Engineer: The target is an ABM domain-containing protein from Rhodobacterales, possibly just one domain of it: MTKPVTVAEIVTFRLADGADETAFISAAAAVEDKLQSSGQMLARTLSRTEDGLWTDHVIWRSQEAASAAAQEVMQSPVCAPFLALIDNDSVAMSHGAIARRMD

The starting nanobody, numbered sequentially rather than by an antibody scheme, is: QVQLAESGGGLVQPGGSLRLSCSASGGFDKIYNMGWYRQAPGKQRELVASITLISGSGTNYADSVKGRFTISRDNVEKRVYLEMNNLKPEDTAVYYCNAIRRLKEYWGQGTQVTVSS

In silico complex, binder last:
Amino acid sequence: MTKPVTVAEIVTFRLADGADETAFISAAAAVEDKLQSSGQMLARTLSRTEDGLWTDHVIWRSQEAASAAAQEVMQSPVCAPFLALIDNDSVAMSHGAIARRMD
Amino acid sequence: QVQLAESGGGLVQPGGSLRLSCSASGGFDKIYNMGWYRQAPGKQRELVASITLISGSGTNYADSVKGRFTISRDNVEKRVYLEMNNLKPEDTAVYYCNAIRRLKEYWGQGTQVTVSS
């Protein structure tokens, strides 16, 4: 029997050539609105370095929740604009059990 | 980039069992999630089961298969399996392997499962 452990999902990427940053932030917000309704997303921080490296850091209630959300993002039309603006070859992703968090 | 190959489908009587297998090639290191979907004639494709392939263990099942189907992974052979027990006519469908690598989704060609007397 396994208790759910909250999970940090960290995704880094660059935007596709010619992508509009304002459009990307709007698309990211639409994904957030879609996923937040399940109550499984505990926090999300979207940030960018000066040289254009983006980090999408999400805290999920469980690995199962993160996995279900990934499937929804791949298959929901609401999320397609977000995916289209990311240079997929630049994507790096990791998941880790949260050992400590301060709000 | 990711190529998925399914096997293990076939014809089986109600109450029987089958084991589906899916191998992934071309970038297994970055596959976040793999799973099985099914599509019966005239119906939409639906999730059957999925499993996380990165750190931690996470599985998801459709309510209709909980307790009868089990998804598992072989880390060495880079495969996932679907053990299908107590099969019912309603389980008849083409079963598709699915993978999410980075932020892209990949599909196998499908394998037919038929549950009929």

Where does it sit?

Analyst: On a target helix running through Q63, S67, A70, Q71, M74 and Q75, and on the nearby loop and strand from I86 to H95. The nanobody's CDR1 bridges helix and strand, CDR2 lies by Q63 and S67, and CDR3 reaches from M74 to V91. All structures here are modeled, so every effect on binding is a prediction.

Engineer: Call the best design so far the template. Does the N33L, T52N mutant bind less well than the starting one?

Analyst: No, it is predicted to bind better, and becomes the template. In CDR1, L33 trades a hydrogen bond to target Q71 for packing against S67 and Q71. In CDR2, N52 gives up threonine's bond to target S67 and only grazes the helix. The new packing may outweigh the lost bonds, though neither replacement is isolated.

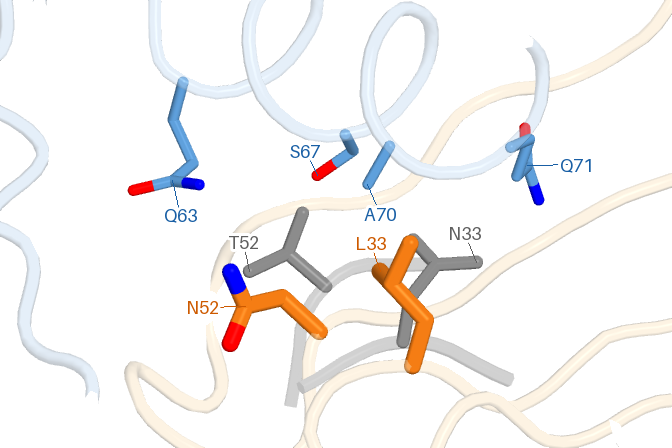
N33L and T52N near target Q63, S67 and Q71, with old side chains gray, new ones orange and target residues blue. The close-ups each come from a single predicted structure, whose polar contacts are dashed; some don't hold up in repeat predictions, and the text doesn't count them.

Engineer: Would Y32H with L33T mature affinity?

Analyst: No, predicted affinity erodes sharply, and no reliable complex emerges. The template's Y32 lies against target A70, M93 and H95, hydrogen-bonding to H95. Histidine is shorter and threonine offers less nonpolar surface than leucine, so CDR1 probably loses its fit.

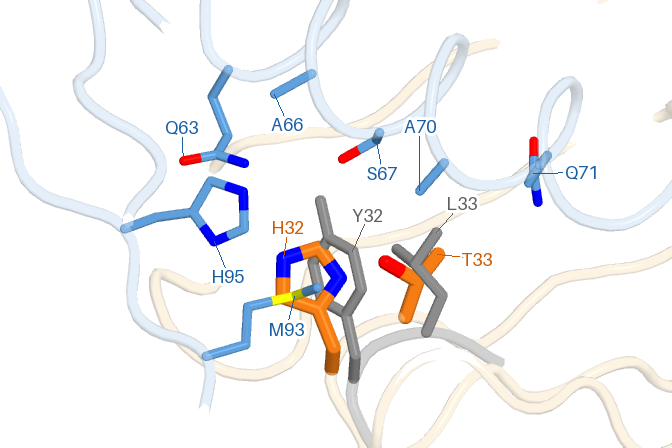
Y32H and L33T beside target S67, A70, Q71, M93 and H95.

Engineer: Is complex formation favored or disfavored by R102Q and K104I, in CDR3?

Analyst: Neither, in the predictions, so the template stays. Arginine bonds to the target backbone at D89; glutamine bonds to it at N88 and V91 instead, suggesting that a positive charge is dispensable here. I104 adds packing on target N88 and N52 on Q63, while Y32 loses its bond to target H95.

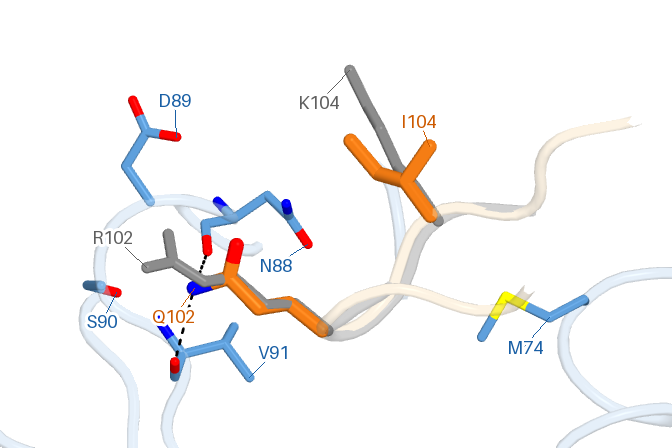
R102Q and K104I with target N88, D89 and V91.

Engineer: Is the Y32L, S50N, L103Y mutant worse at binding?

Analyst: Yes, far worse by prediction, with no dependable placement. S50 in CDR2 hardly reaches the target, but L103 in CDR3 nestles against target M74, I86 and V91. Tyrosine may crowd that hydrophobic patch, while leucine at 32 lacks both ring and hydroxyl.

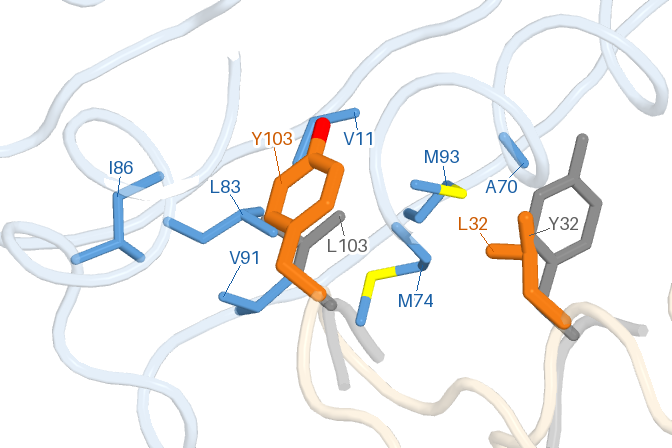
L103Y and Y32L with target A70, M74, I86, V91 and M93.

Engineer: Are Y32Q, L33Y and R102V together deleterious?

Analyst: Yes, the expected loss is large, and the docking is uncertain. Glutamine removes the ring facing target M93 and H95, tyrosine adds bulk against the helix, and valine has no side-chain donor for target D89's backbone. Any could be responsible.

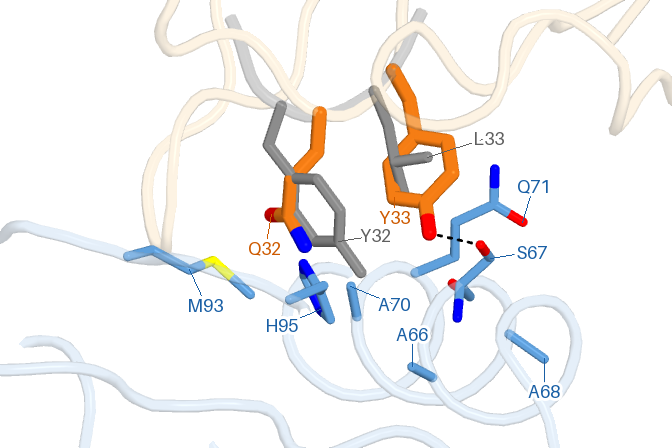
Y32Q and L33Y near target S67, Q71, M93 and H95.

Engineer: Is binding preserved with R102I and L103I?

Analyst: No, predicted binding is greatly reduced, without a credible binding mode, although CDR1 is unchanged. Isoleucine at 102 cannot make arginine's hydrogen bond. At 103 it stays hydrophobic but branches nearer the backbone, perhaps disturbing the fit and the backbone bond to target N88.

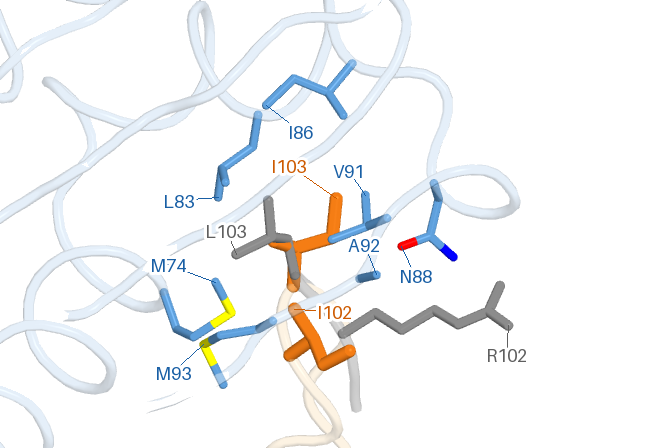
L103I and R102I beside target M74, I86, N88 and V91.

Engineer: Does the I100V, R102K mutant bind less well than the template?

Analyst: Yes, less well in the models. I100 in CDR3 covers target A70, Q71 and M74, whereas the smaller valine keeps only M74. Lysine retains the bond to target D89's backbone and the V91 contact, but not the packing on D89. I suspect the valine, without being able to separate them.

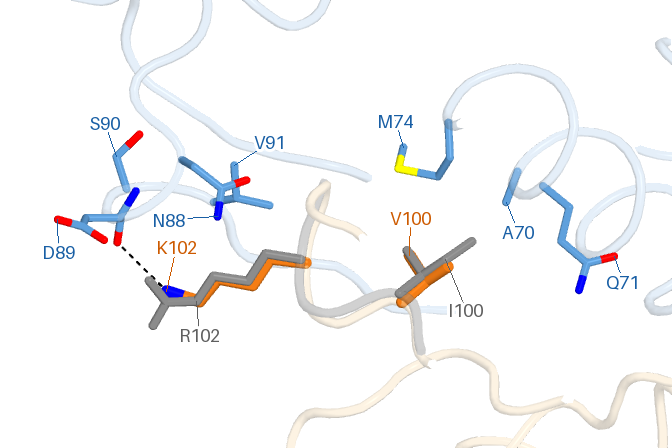
R102K and I100V with target A70, Q71, M74, D89 and V91.

Engineer: Would Y32F, L33K and L103D count as affinity-maturing?

Analyst: No, computed affinity falls steeply, and the nanobody finds no convincing position. Phenylalanine keeps the ring but cannot hydrogen-bond to target H95. The other replacements put charges where leucines pack, which is probably especially costly for aspartate facing target M74, I86 and V91.

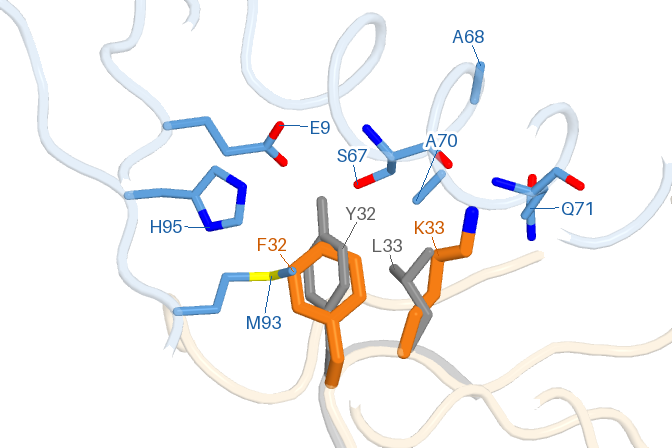
Y32F and L33K, laid onto the earlier design's pose, near target S67, Q71, M93 and H95.

Engineer: How do G58S and E105L affect complex formation?

Analyst: They are predicted to favor it, and this mutant becomes the template. S58 gives CDR2 a contact with target Q63 that glycine lacks. In CDR3, L105 gives up glutamate's bond to target Q75 but still packs on M74 and Q75, and leucine plausibly suits the methionine better. The nanobody's Y37 and N98 also gain hydrogen bonds to target Q71.

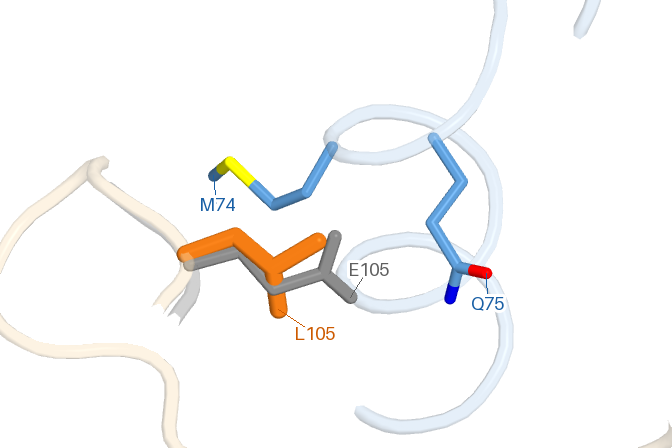
E105L beside target M74 and Q75.

Engineer: Is the L33I, S50D, S58L mutant a worse binder?

Analyst: Yes, it is modeled as worse. I33 still meets target S67 and L58 still meets Q63, while D50 makes little contact. However, the nanobody shifts, and Y32 loses target A70 and H95. New contacts, including Y32 with target M93's backbone and L103 with target L83, apparently fail to compensate.

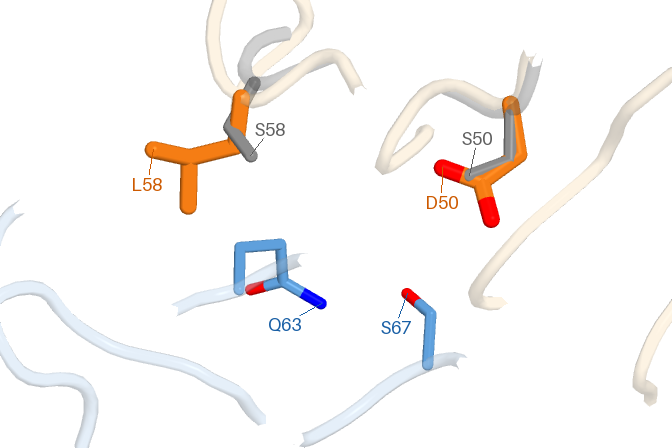
S58L and S50D near target Q63 and S67, with the old binder laid onto the new pose.

Engineer: Is R102Y with L105F deleterious?

Analyst: Yes, severely so in the prediction, which yields no trustworthy complex. Rigid rings replace the flexible arginine along target N88, D89 and V91 and the leucine on M74 and Q75. Either may be too bulky in the wrong direction.

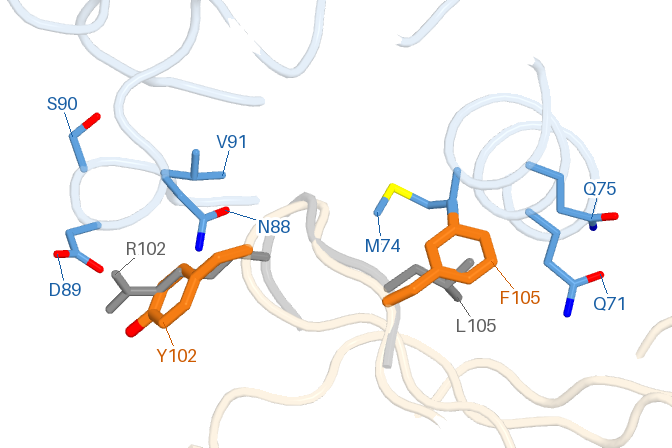
R102Y and L105F with target M74, Q75, N88, D89 and V91.

Engineer: Does binding survive S50V, I100R and R101V?

Analyst: No, expected binding drops drastically, leaving the arrangement unresolved. S50 and R101 only brush the target, so the likeliest cause is a long, charged arginine where I100 packs on target A70, Q71 and M74.

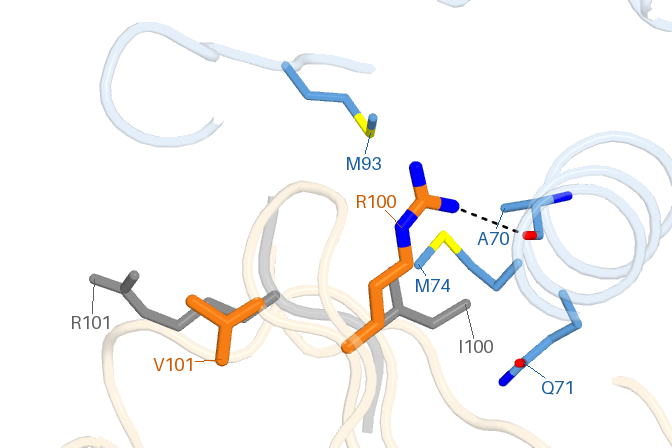
I100R and R101V near target A70, Q71 and M74.

Engineer: Does the L53I, S55D, R102K mutant bind less well?

Analyst: No, it is predicted to bind better, and is the new template. In CDR2, residue 53 has no steady target contact either way, and D55 loses serine's bond to target Q63, which Y32 now bonds to. K102 keeps the bond to target D89's backbone and the packing on V91, but packs less widely than arginine. These contacts don't clearly explain the gain.

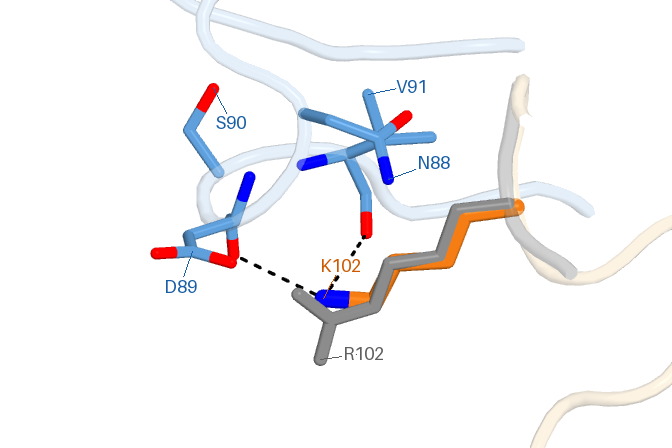
R102K with target N88, D89 and V91.

Engineer: Would Y32I with L33T mature affinity?

Analyst: No, modeled affinity is much lower. Y32 bonds to target Q63 and H95 and packs on A70, M93 and H95; isoleucine keeps only M93. T33 holds target S67 and adds a bond to Q71, so losing the tyrosine looks like the main cost.

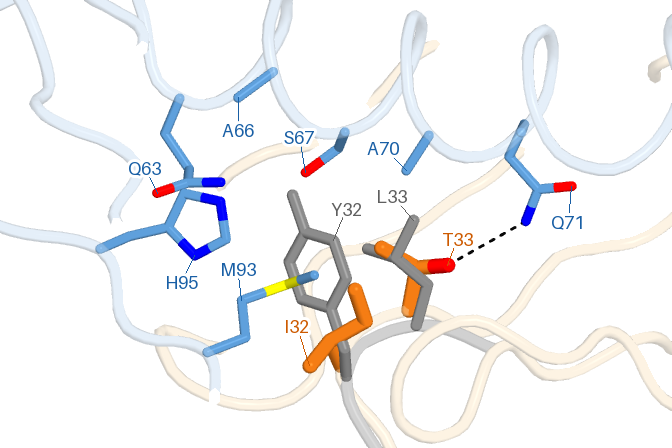
Y32I and L33T beside target Q63, S67, A70, Q71, M93 and H95.

Engineer: Do N98H and K104W, both in CDR3, favor or disfavor the complex?

Analyst: They disfavor it, according to the prediction. H98 retains the hydrogen bond to target Q71 and adds packing there, while W104, like lysine, scarcely reaches target M74 and N88. L33 and L103 also gain packing, so the contacts leave the decline unexplained.

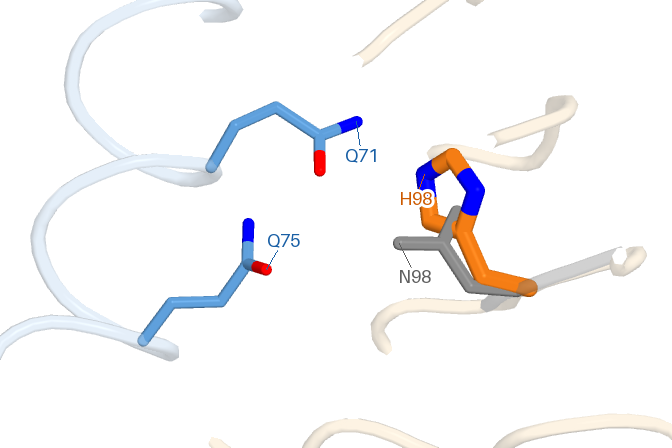
N98H near target Q71 and Q75.

Engineer: Is the I100M, K104N mutant worse than the template?

Analyst: Yes, its computed binding is worse. M100 keeps target A70 and M74 but loses Q71, and residue 104 stays peripheral. Despite some gains elsewhere, the nanobody's Y37 and N98 lose their bonds to target Q71, and its W107 leaves target Q75. Isoleucine's shape may help hold that cluster together.

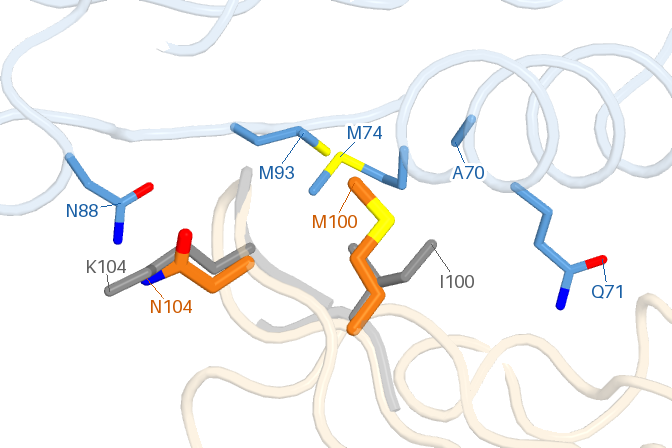
I100M and K104N with target A70, Q71, M74 and N88.

Engineer: Are Y32S and L103G deleterious?

Analyst: Yes, the predicted damage is heavy, with no well-defined docking. Serine has a hydroxyl but lacks tyrosine's reach, and glycine removes the side chain covering target M74, I86, V91 and M93. Both probably leave gaps.

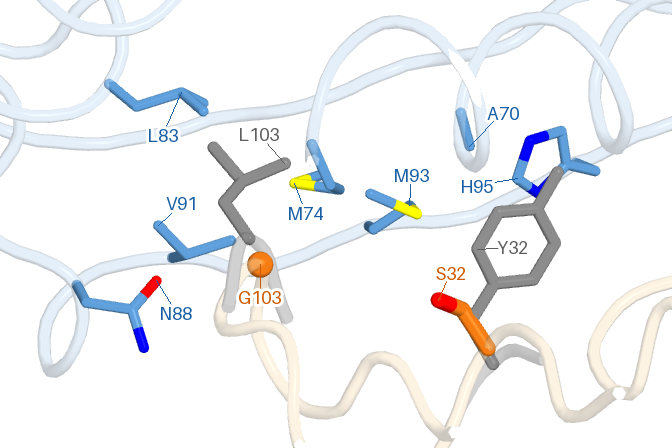
L103G and Y32S, laid onto the earlier design's pose, near target A70, M74, V91, M93 and H95.

Engineer: Is binding preserved with Y32G and S50R?

Analyst: No, it is expected to be far weaker, and no reliable orientation appears. Glycine removes the side chain linking target Q63 to H95, and arginine may not fit where the small S50 sits near target Q71.

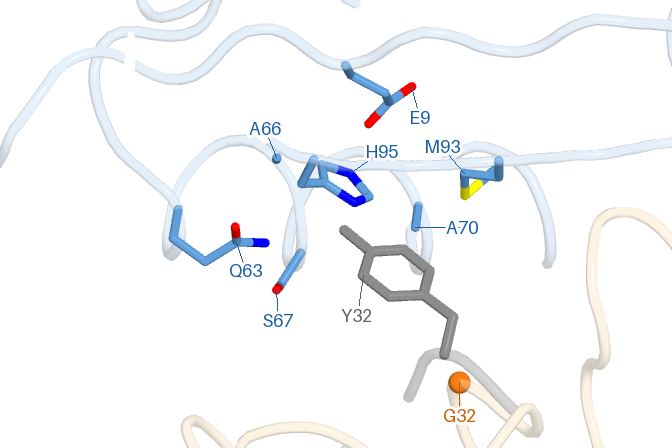
Y32G with target Q63, A70, M93 and H95.

Engineer: Which design is best overall?

Analyst: The template carrying N33L, T52N, L53I, S55D, G58S, R102K and E105L, predicted to bind far better than the start, with a confidently modeled interface: QVQLAESGGGLVQPGGSLRLSCSASGGFDKIYLMGWYRQAPGKQRELVASINIIDGSSTNYADSVKGRFTISRDNVEKRVYLEMNNLKPEDTAVYYCNAIRKLKLYWGQGTQVTVSS

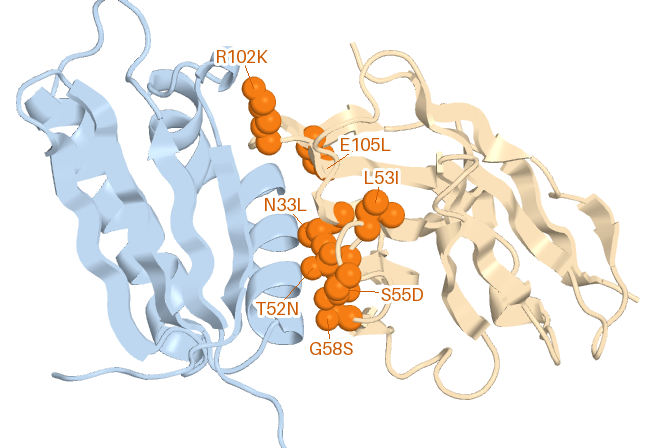
The final complex, with the target pale blue, the nanobody pale orange and side chains that differ from the start as orange spheres.

Engineer: What does this target want from a binder?

Analyst: The predictions favor tyrosine at nanobody position 32, bridging helix and strand, and leucine at 103, on the target's M74, I86, V91 and M93 patch. Every mutant altering either fares far worse, though always alongside other replacements. They also favor aliphatic packing on the helix from I100, L33 and L105, and hydrogen bonds from Y37 and N98 to target Q71, with Y37 and W107 against target Q75.

Position 102 seems to need a flexible donor for the target backbone, such as lysine, arginine or glutamine. The favored designs keep position 50 small and gain a serine at 58, while extra bulk at 104 shows no benefit. The predictions argue against shrinking residue 32, reshaping 100 or 103, putting charges on the hydrophobic contacts, or placing a ring or branched hydrophobic side chain at 102.